Designing a minibinder against biotin synthase

The target was the radical SAM core domain of biotin synthase from Halorhodospira halophila.

Target sequence: GQVQACTLVSIKTGACAEDCTYCSQSARYDTGLEREALIDVETVREAAQRARASGATRLCMGAAWRGPKDRDLETLVAMVRAVKAEGLEACLSAGLLAEGQAERLAEAGLDYFNHNLDTSPSYYDQVVTTRSYEQRLQTLERIRDAGMRVCCGGIVGLGEARADRVEMLATLANLPVPPQSVPINRLIPIPGTPLEAAEPVDPFEIVRTIAATRLVLPRSYVRLA

Starting binder sequence: MTIEEVRKKVENAPPEIKKLFERVERYIKENKVSEEEAQAYLEAIVALVNHPDNPELKEFLLN

In silico complex, binder last:
Amino acid sequence: GQVQACTLVSIKTGACAEDCTYCSQSARYDTGLEREALIDVETVREAAQRARASGATRLCMGAAWRGPKDRDLETLVAMVRAVKAEGLEACLSAGLLAEGQAERLAEAGLDYFNHNLDTSPSYYDQVVTTRSYEQRLQTLERIRDAGMRVCCGGIVGLGEARADRVEMLATLANLPVPPQSVPINRLIPIPGTPLEAAEPVDPFEIVRTIAATRLVLPRSYVRLA
Amino acid sequence: MTIEEVRKKVENAPPEIKKLFERVERYIKENKVSEEEAQAYLEAIVALVNHPDNPELKEFLLN
């Protein structure tokens, strides 16, 4: 039997206006990443067909931008529909959603929206300054109110303390509906970003964070990313 | 699940996962952690063992 996997497609690469210190996609840093405009719907359909043929059950699409403009939303909706037409779950990471956009994506059949908090409210400003923690929380609210499931987790190794990891998990646990999936990522230092020389995290801290997530969010699926 | 059950699951895992399991085992025994906490740690190890092949994770754990 084949192991089920989520296949990831970058639908828009590079030139992101955000200053996330860990991210190769930011226009603020010179990471050597080639910029690519939003790809067309047929390219996504072909990727979905290949993913289905290889046994995947979900196609995840990622866009490197602050958030979709209304004009881009029609293309995203078409992409979601193309993925759904191939019999896959559709998953999208597209940044901050404005009013009305979550409803359009839900109506198209989007199954999951990925929207991490990255870290605690207390540490967040050390990692990102071009968008607020409150804006991230507002997008989570919009996704929930539109009836979509959420993947929301964070990154270990940004320079944060264990208390920050606990605070982030507490934030998730105190949401009106905790996320369906909680991805726990480790920082991968990327040349050209402010965190390029970050010290490796002791792997036991990853184990500790996963364990804490299972204790604090017992109904969420904890995913190692 | 028991420590011995997890030991069997890690038997064929990469060496770094085996080392992490040994650290978890020592942590549980030396710190008199609650049964609930011990289970969470053991489940975390099993999650690492059951993770699909991930070259980045394998490289991280080996270095």

All structures and shifts in binding were predicted by computation, and none was checked by measurement.

1. The first mutant put asparagine in place of the binder's Arg23, a helix 2 residue that formed a salt bridge with target Asp202 and lay against Phe204. With this change, predicted affinity decreased, and the starting design remained the running best. No reliable pose emerged, but a short, neutral asparagine presumably could not replace the charge pair.

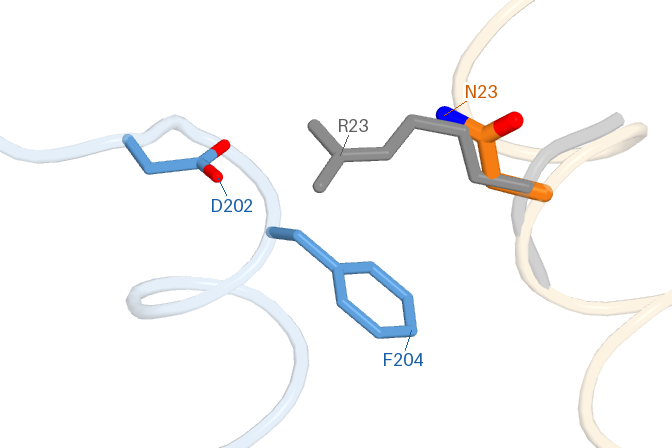
Asparagine (orange) in place of Arg23 (gray), with target Asp202 and Phe204 (blue). In every panel, a dashed line is a polar contact in that particular model; some don't hold up in repeat predictions, and the text doesn't count them.

2. This mutant had glutamate in place of Val24, threonine in place of Tyr27, serine in place of Tyr41 and methionine in place of Leu48. The first three original residues all touched target Phe204, Tyr41 also met Val207, Arg208 and Ala211, and Leu48 touched target Leu224. After these changes, the binder was expected to bind more loosely, and they were dropped. Its placement was uncertain. Polar replacements around Phe204 may have cost hydrophobic packing, though no single change could be blamed.

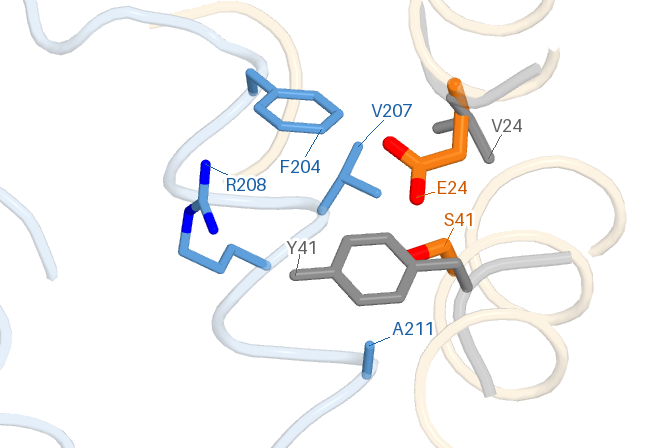
Serine in place of Tyr41 and glutamate in place of Val24, laid onto the earlier pose beside target Phe204, Val207 and Arg208.

3. Next came alanine in place of Lys29, leucine in place of Ala40, phenylalanine in place of Tyr41 and aspartate in place of Glu43. Lys29 had no steady partner. On helix 3, Ala40 touched target Ala211 and Leu215, Tyr41 hydrogen-bonded to target Arg208, and Glu43 paired with target Arg214. Predicted binding was impaired, and the mutant was set aside. Without a dependable pose, crowding at position 40 and lost polar contacts were only possible explanations.

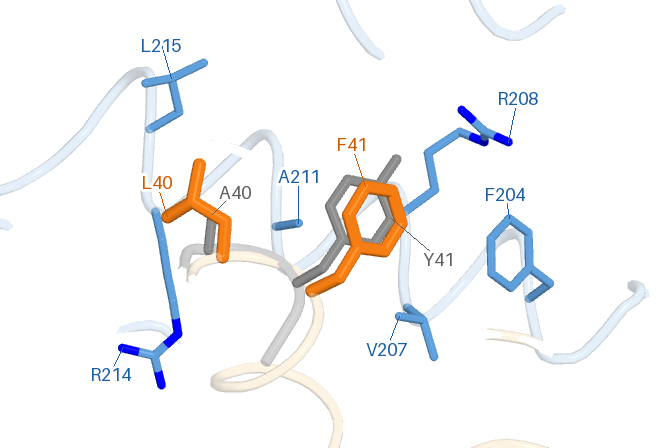
Phenylalanine in place of Tyr41 and leucine in place of Ala40, with target Arg208, Ala211 and Leu215.

4. The binder received phenylalanine in place of Val24, methionine in place of Tyr41 and lysine in place of both Asn50 and His51. Val24 and Tyr41 shared target Phe204, Asn50 had no lasting contact, and His51 hydrogen-bonded to the backbone of target Leu224. For this combination, computed binding got worse, so the starting design stayed. The complex could not be modelled reliably, and disturbing either contact site could have been responsible.

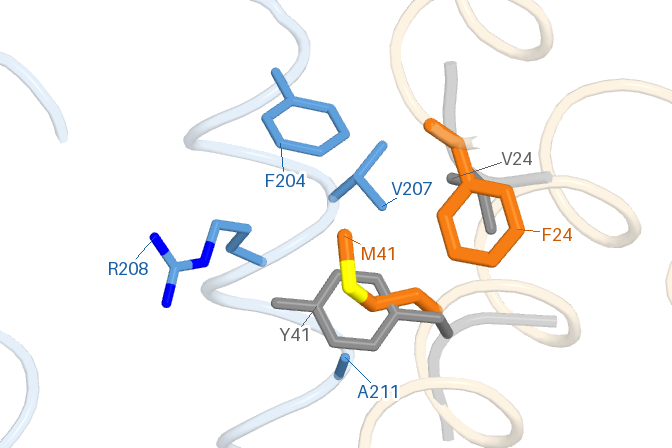
Methionine in place of Tyr41 and phenylalanine in place of Val24, with target Phe204, Val207 and Arg208.

5. Methionine in place of Asn54 altered a loop residue that only grazed target Ala225. With this change, predicted affinity fell, and asparagine was retained. No clear pose resulted, and so marginal a contact did not explain the loss.

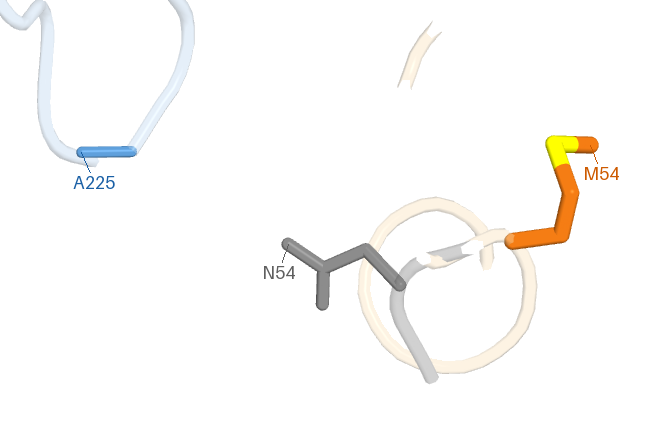
Methionine in place of Asn54, with target Ala225.

6. Methionine in place of Leu48, the helix 3 residue resting on target Leu224, was tried alone. Afterward, the binder was predicted to bind tighter, and this mutant became the running best. Met48 still touched target Leu224, but the pose shifted. Its flexible, unbranched side chain may have let the hydrophobic surfaces settle together better.

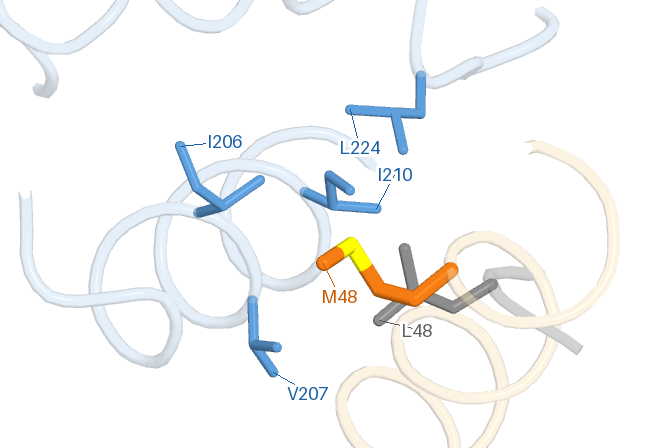
Methionine in place of Leu48, with target Ile206, Val207, Ile210 and Leu224.

7. Aspartate in place of Lys32 reversed a charge at a loop position with no steady target contact. Predicted binding was essentially unchanged, and the change was not kept. Asp32 found no partner either, which probably explained the indifference, although Met48 lost its contact with target Leu224.

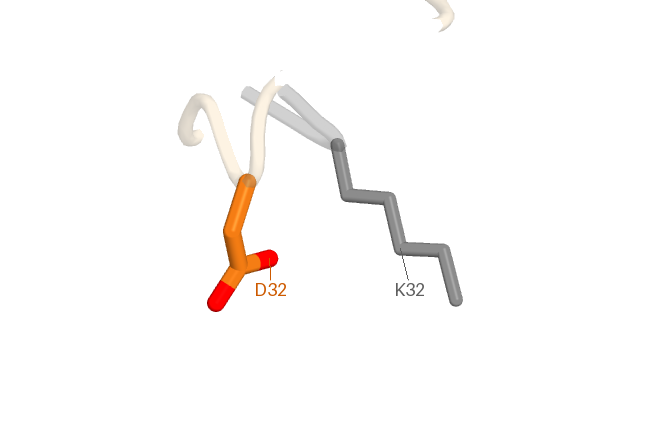
Aspartate in place of Lys32, with no target residue near enough to draw.

8. Tryptophan in place of Glu37 changed a helix 3 residue that just brushed target Leu215. Here, modelled binding got better, giving a new running best. Trp37 lay across target Ala211, Ala212 and Leu215, a nonpolar patch that probably suited a broad ring better than a carboxylate. Elsewhere, Met48 gained target Ile210, while His51 moved its packing from target Leu224 to Tyr221 and hydrogen-bonded there.

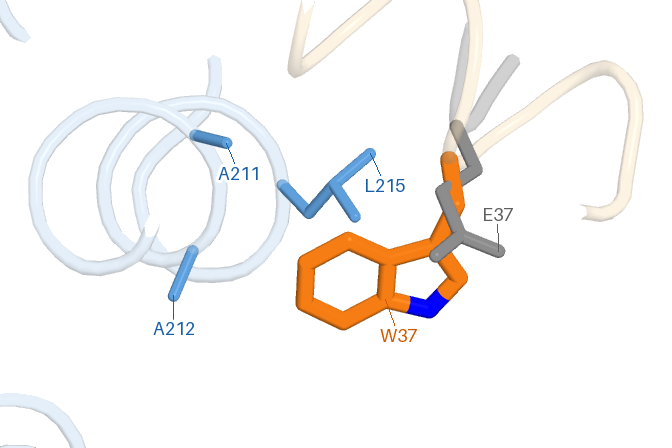
Tryptophan in place of Glu37, with target Ala211, Ala212 and Leu215.

9. This mutant had phenylalanine in place of Met48, which touched target Ile210 and Leu224. With this change, predicted affinity decreased sharply, and the running best stood. No trustworthy pose was found. The rigid ring may have been hard to accommodate with the binder's other residues as they then were.

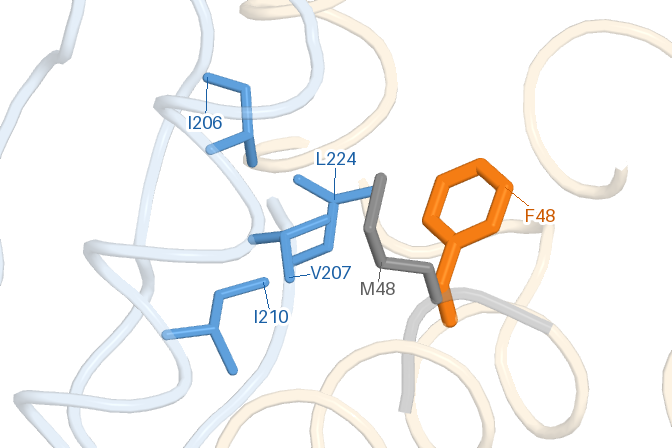
Phenylalanine in place of Met48, laid onto the earlier pose beside target Ile206, Val207, Ile210 and Leu224.

10. Isoleucine in place of Tyr41 came with three helix 4 changes: methionine in place of Glu56, alanine in place of Lys58 and tryptophan in place of Phe60. In the running best, Tyr41 lay along the target helix bearing Phe204, and Glu56 had no steady contact. Lys58 hydrogen-bonded to the target backbone at Arg186 and Ala225, and Phe60 touched a target patch including Leu8 and Met61. After these changes, the binder was expected to bind far more loosely, and they were discarded. The pose was unresolved, but losing the tyrosine ring or the lysine's hydrogen bonds could have contributed.

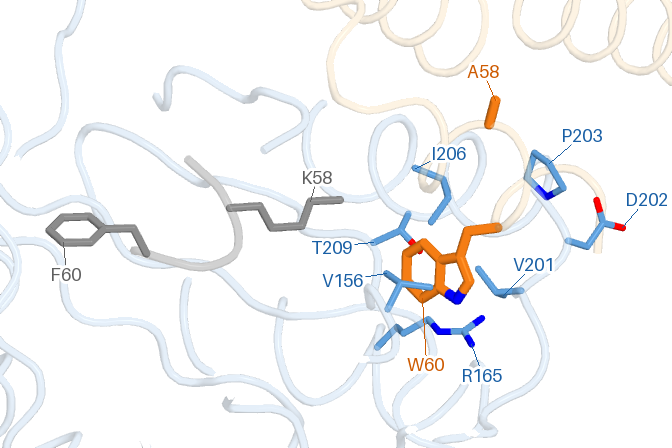
Tryptophan in place of Phe60 and alanine in place of Lys58, laid onto the earlier pose near target Val201, Pro203 and Ile206.

11. Helix 3 received lysine in place of both Glu36 and Ala38, isoleucine in place of Ala47 and phenylalanine in place of Met48. Glu36 had touched target Leu215, Met48 had touched target Ile210 and Leu224, and neither alanine had a steady partner. Predicted binding was greatly improved, and this mutant became the running best. In a shifted pose, Ile47 met target Leu224, Phe48 sat against target Ile206, Val207 and Leu224, and the lysines made little or no contact. His51 returned to target Leu224, joined by Leu57. Since Phe48 alone had fared badly, its value evidently depended on the accompanying changes. Ile47 may have helped seat the ring, but no mutant isolated its role.

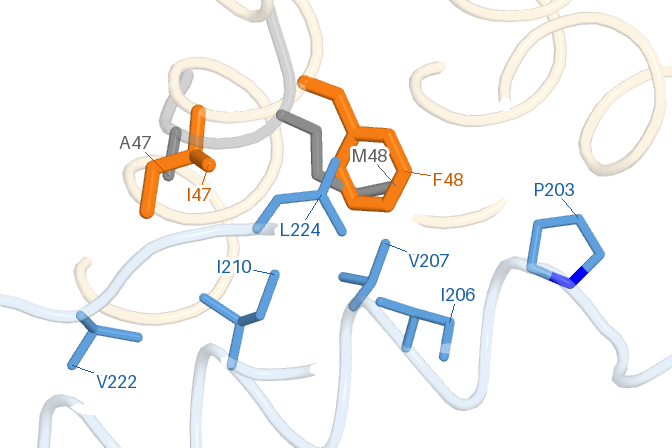
Phenylalanine in place of Met48 and isoleucine in place of Ala47, with target Ile206, Val207, Ile210 and Leu224.

12. The next mutant carried tyrosine in place of Arg23, valine in place of Trp37 and tryptophan in place of both Ala40 and His51. Arg23 had paired with target Asp202, Trp37 and Ala40 had shared target Ala211 and Leu215, and His51 had held target Leu224. For this set, computed binding got much worse, and nothing was carried forward. No convincing pose emerged. A lost salt bridge and excess bulk at position 40 were among the plausible causes.

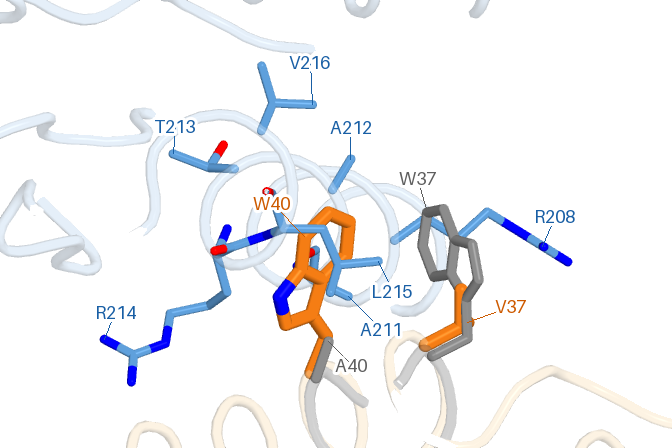
Tryptophan in place of Ala40 and valine in place of Trp37, laid onto the earlier pose near target Ala211, Ala212 and Leu215.

13. Valine in place of His51 changed the loop residue that both touched target Leu224 and hydrogen-bonded to its backbone. With this change, predicted affinity dropped steeply, so histidine stayed. Val51 still touched target Leu224, but its side chain could not form the hydrogen bond, a likely reason for the loss. Other contacts also rearranged, with Leu57 leaving target Leu224.

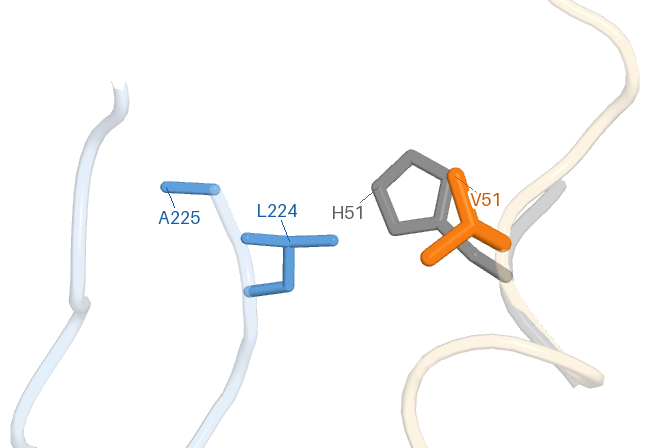
Valine in place of His51, with target Leu224 and Ala225.

14. Methionine in place of Phe60 altered a helix 4 residue that now lay against target Arg186, Val201, Pro203 and Ile206. Afterward, the binder was predicted to bind more loosely, and the change was rejected. Met60 kept target Arg186 and Ile206 but lost Val201 and Pro203, suggesting that a slender chain covered this surface less well than a ring.

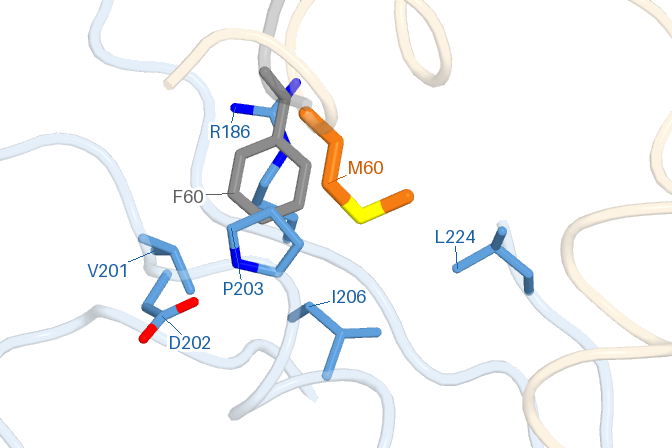
Methionine in place of Phe60, with target Arg186, Val201, Pro203 and Ile206.

15. This mutant combined tryptophan in place of Arg23, isoleucine in place of Tyr27, valine in place of His51 and aspartate in place of Phe60. The old residues had engaged target Asp202, Phe204, Leu224 and the Pro203 patch, respectively. Predicted binding was severely impaired, and the running best held. The binder could not be placed with confidence. Val51 had been damaging alone, and removing the salt bridge or putting a charge at position 60 may also have hurt.

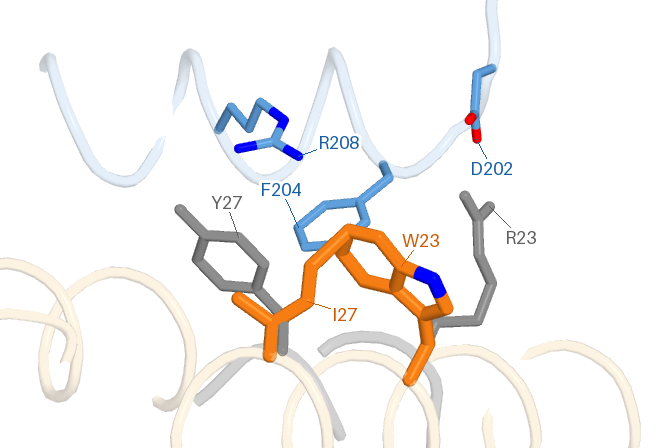
Tryptophan in place of Arg23 and isoleucine in place of Tyr27, laid onto the earlier pose beside target Asp202, Phe204 and Arg208.

16. Glutamate in place of Trp37 restored the starting residue where the ring had covered target Ala211, Ala212 and Leu215. Here, modelled binding got worse, and tryptophan was kept. Glu37 merely skimmed target Leu215, supporting the inference that covering this nonpolar patch mattered.

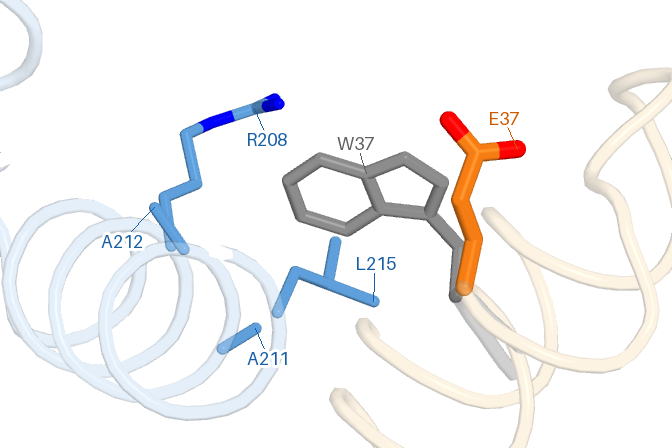
Glutamate in place of Trp37, with target Arg208, Ala211, Ala212 and Leu215.

The best design overall was mutant 11, which differed from the start by Lys36, Trp37, Lys38, Ile47 and Phe48. Its interface was modelled with confidence, and its predicted binding was far better than the starting design's.

Final binder sequence: MTIEEVRKKVENAPPEIKKLFERVERYIKENKVSEKWKQAYLEAIVIFVNHPDNPELKEFLLN

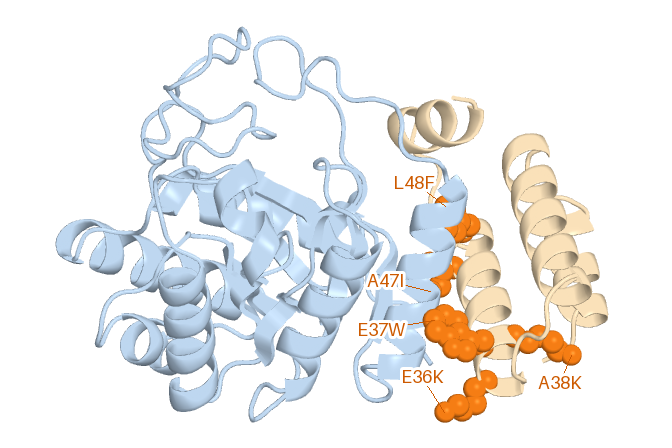
The final complex, with the target pale blue, the binder pale orange and the side chains that differ from the start as orange spheres.

The predictions favored a largely hydrophobic binder face covering the target from Pro203 to Leu215 and reaching the strand residue Leu224. On the binder, Leu20, Val24, Tyr27 and Tyr41 surrounded target Phe204. Aromatic rings did better than glutamate at position 37 and methionine at 60. Position 48 suited methionine or, together with Ile47 and the two lysines, phenylalanine. Small alanines at 40 and 44 sat close against the target helix.

The favored polar contacts were His51 with the backbone of target Leu224, Arg23 with target Asp202 and, on weaker evidence, Glu43 with target Arg214. The predictions argued against giving up the histidine or arginine, putting methionine at 54, or introducing Phe48 alone. Replacing Tyr41 or enlarging Ala40 also looked unfavorable, although those changes were tested only in combinations.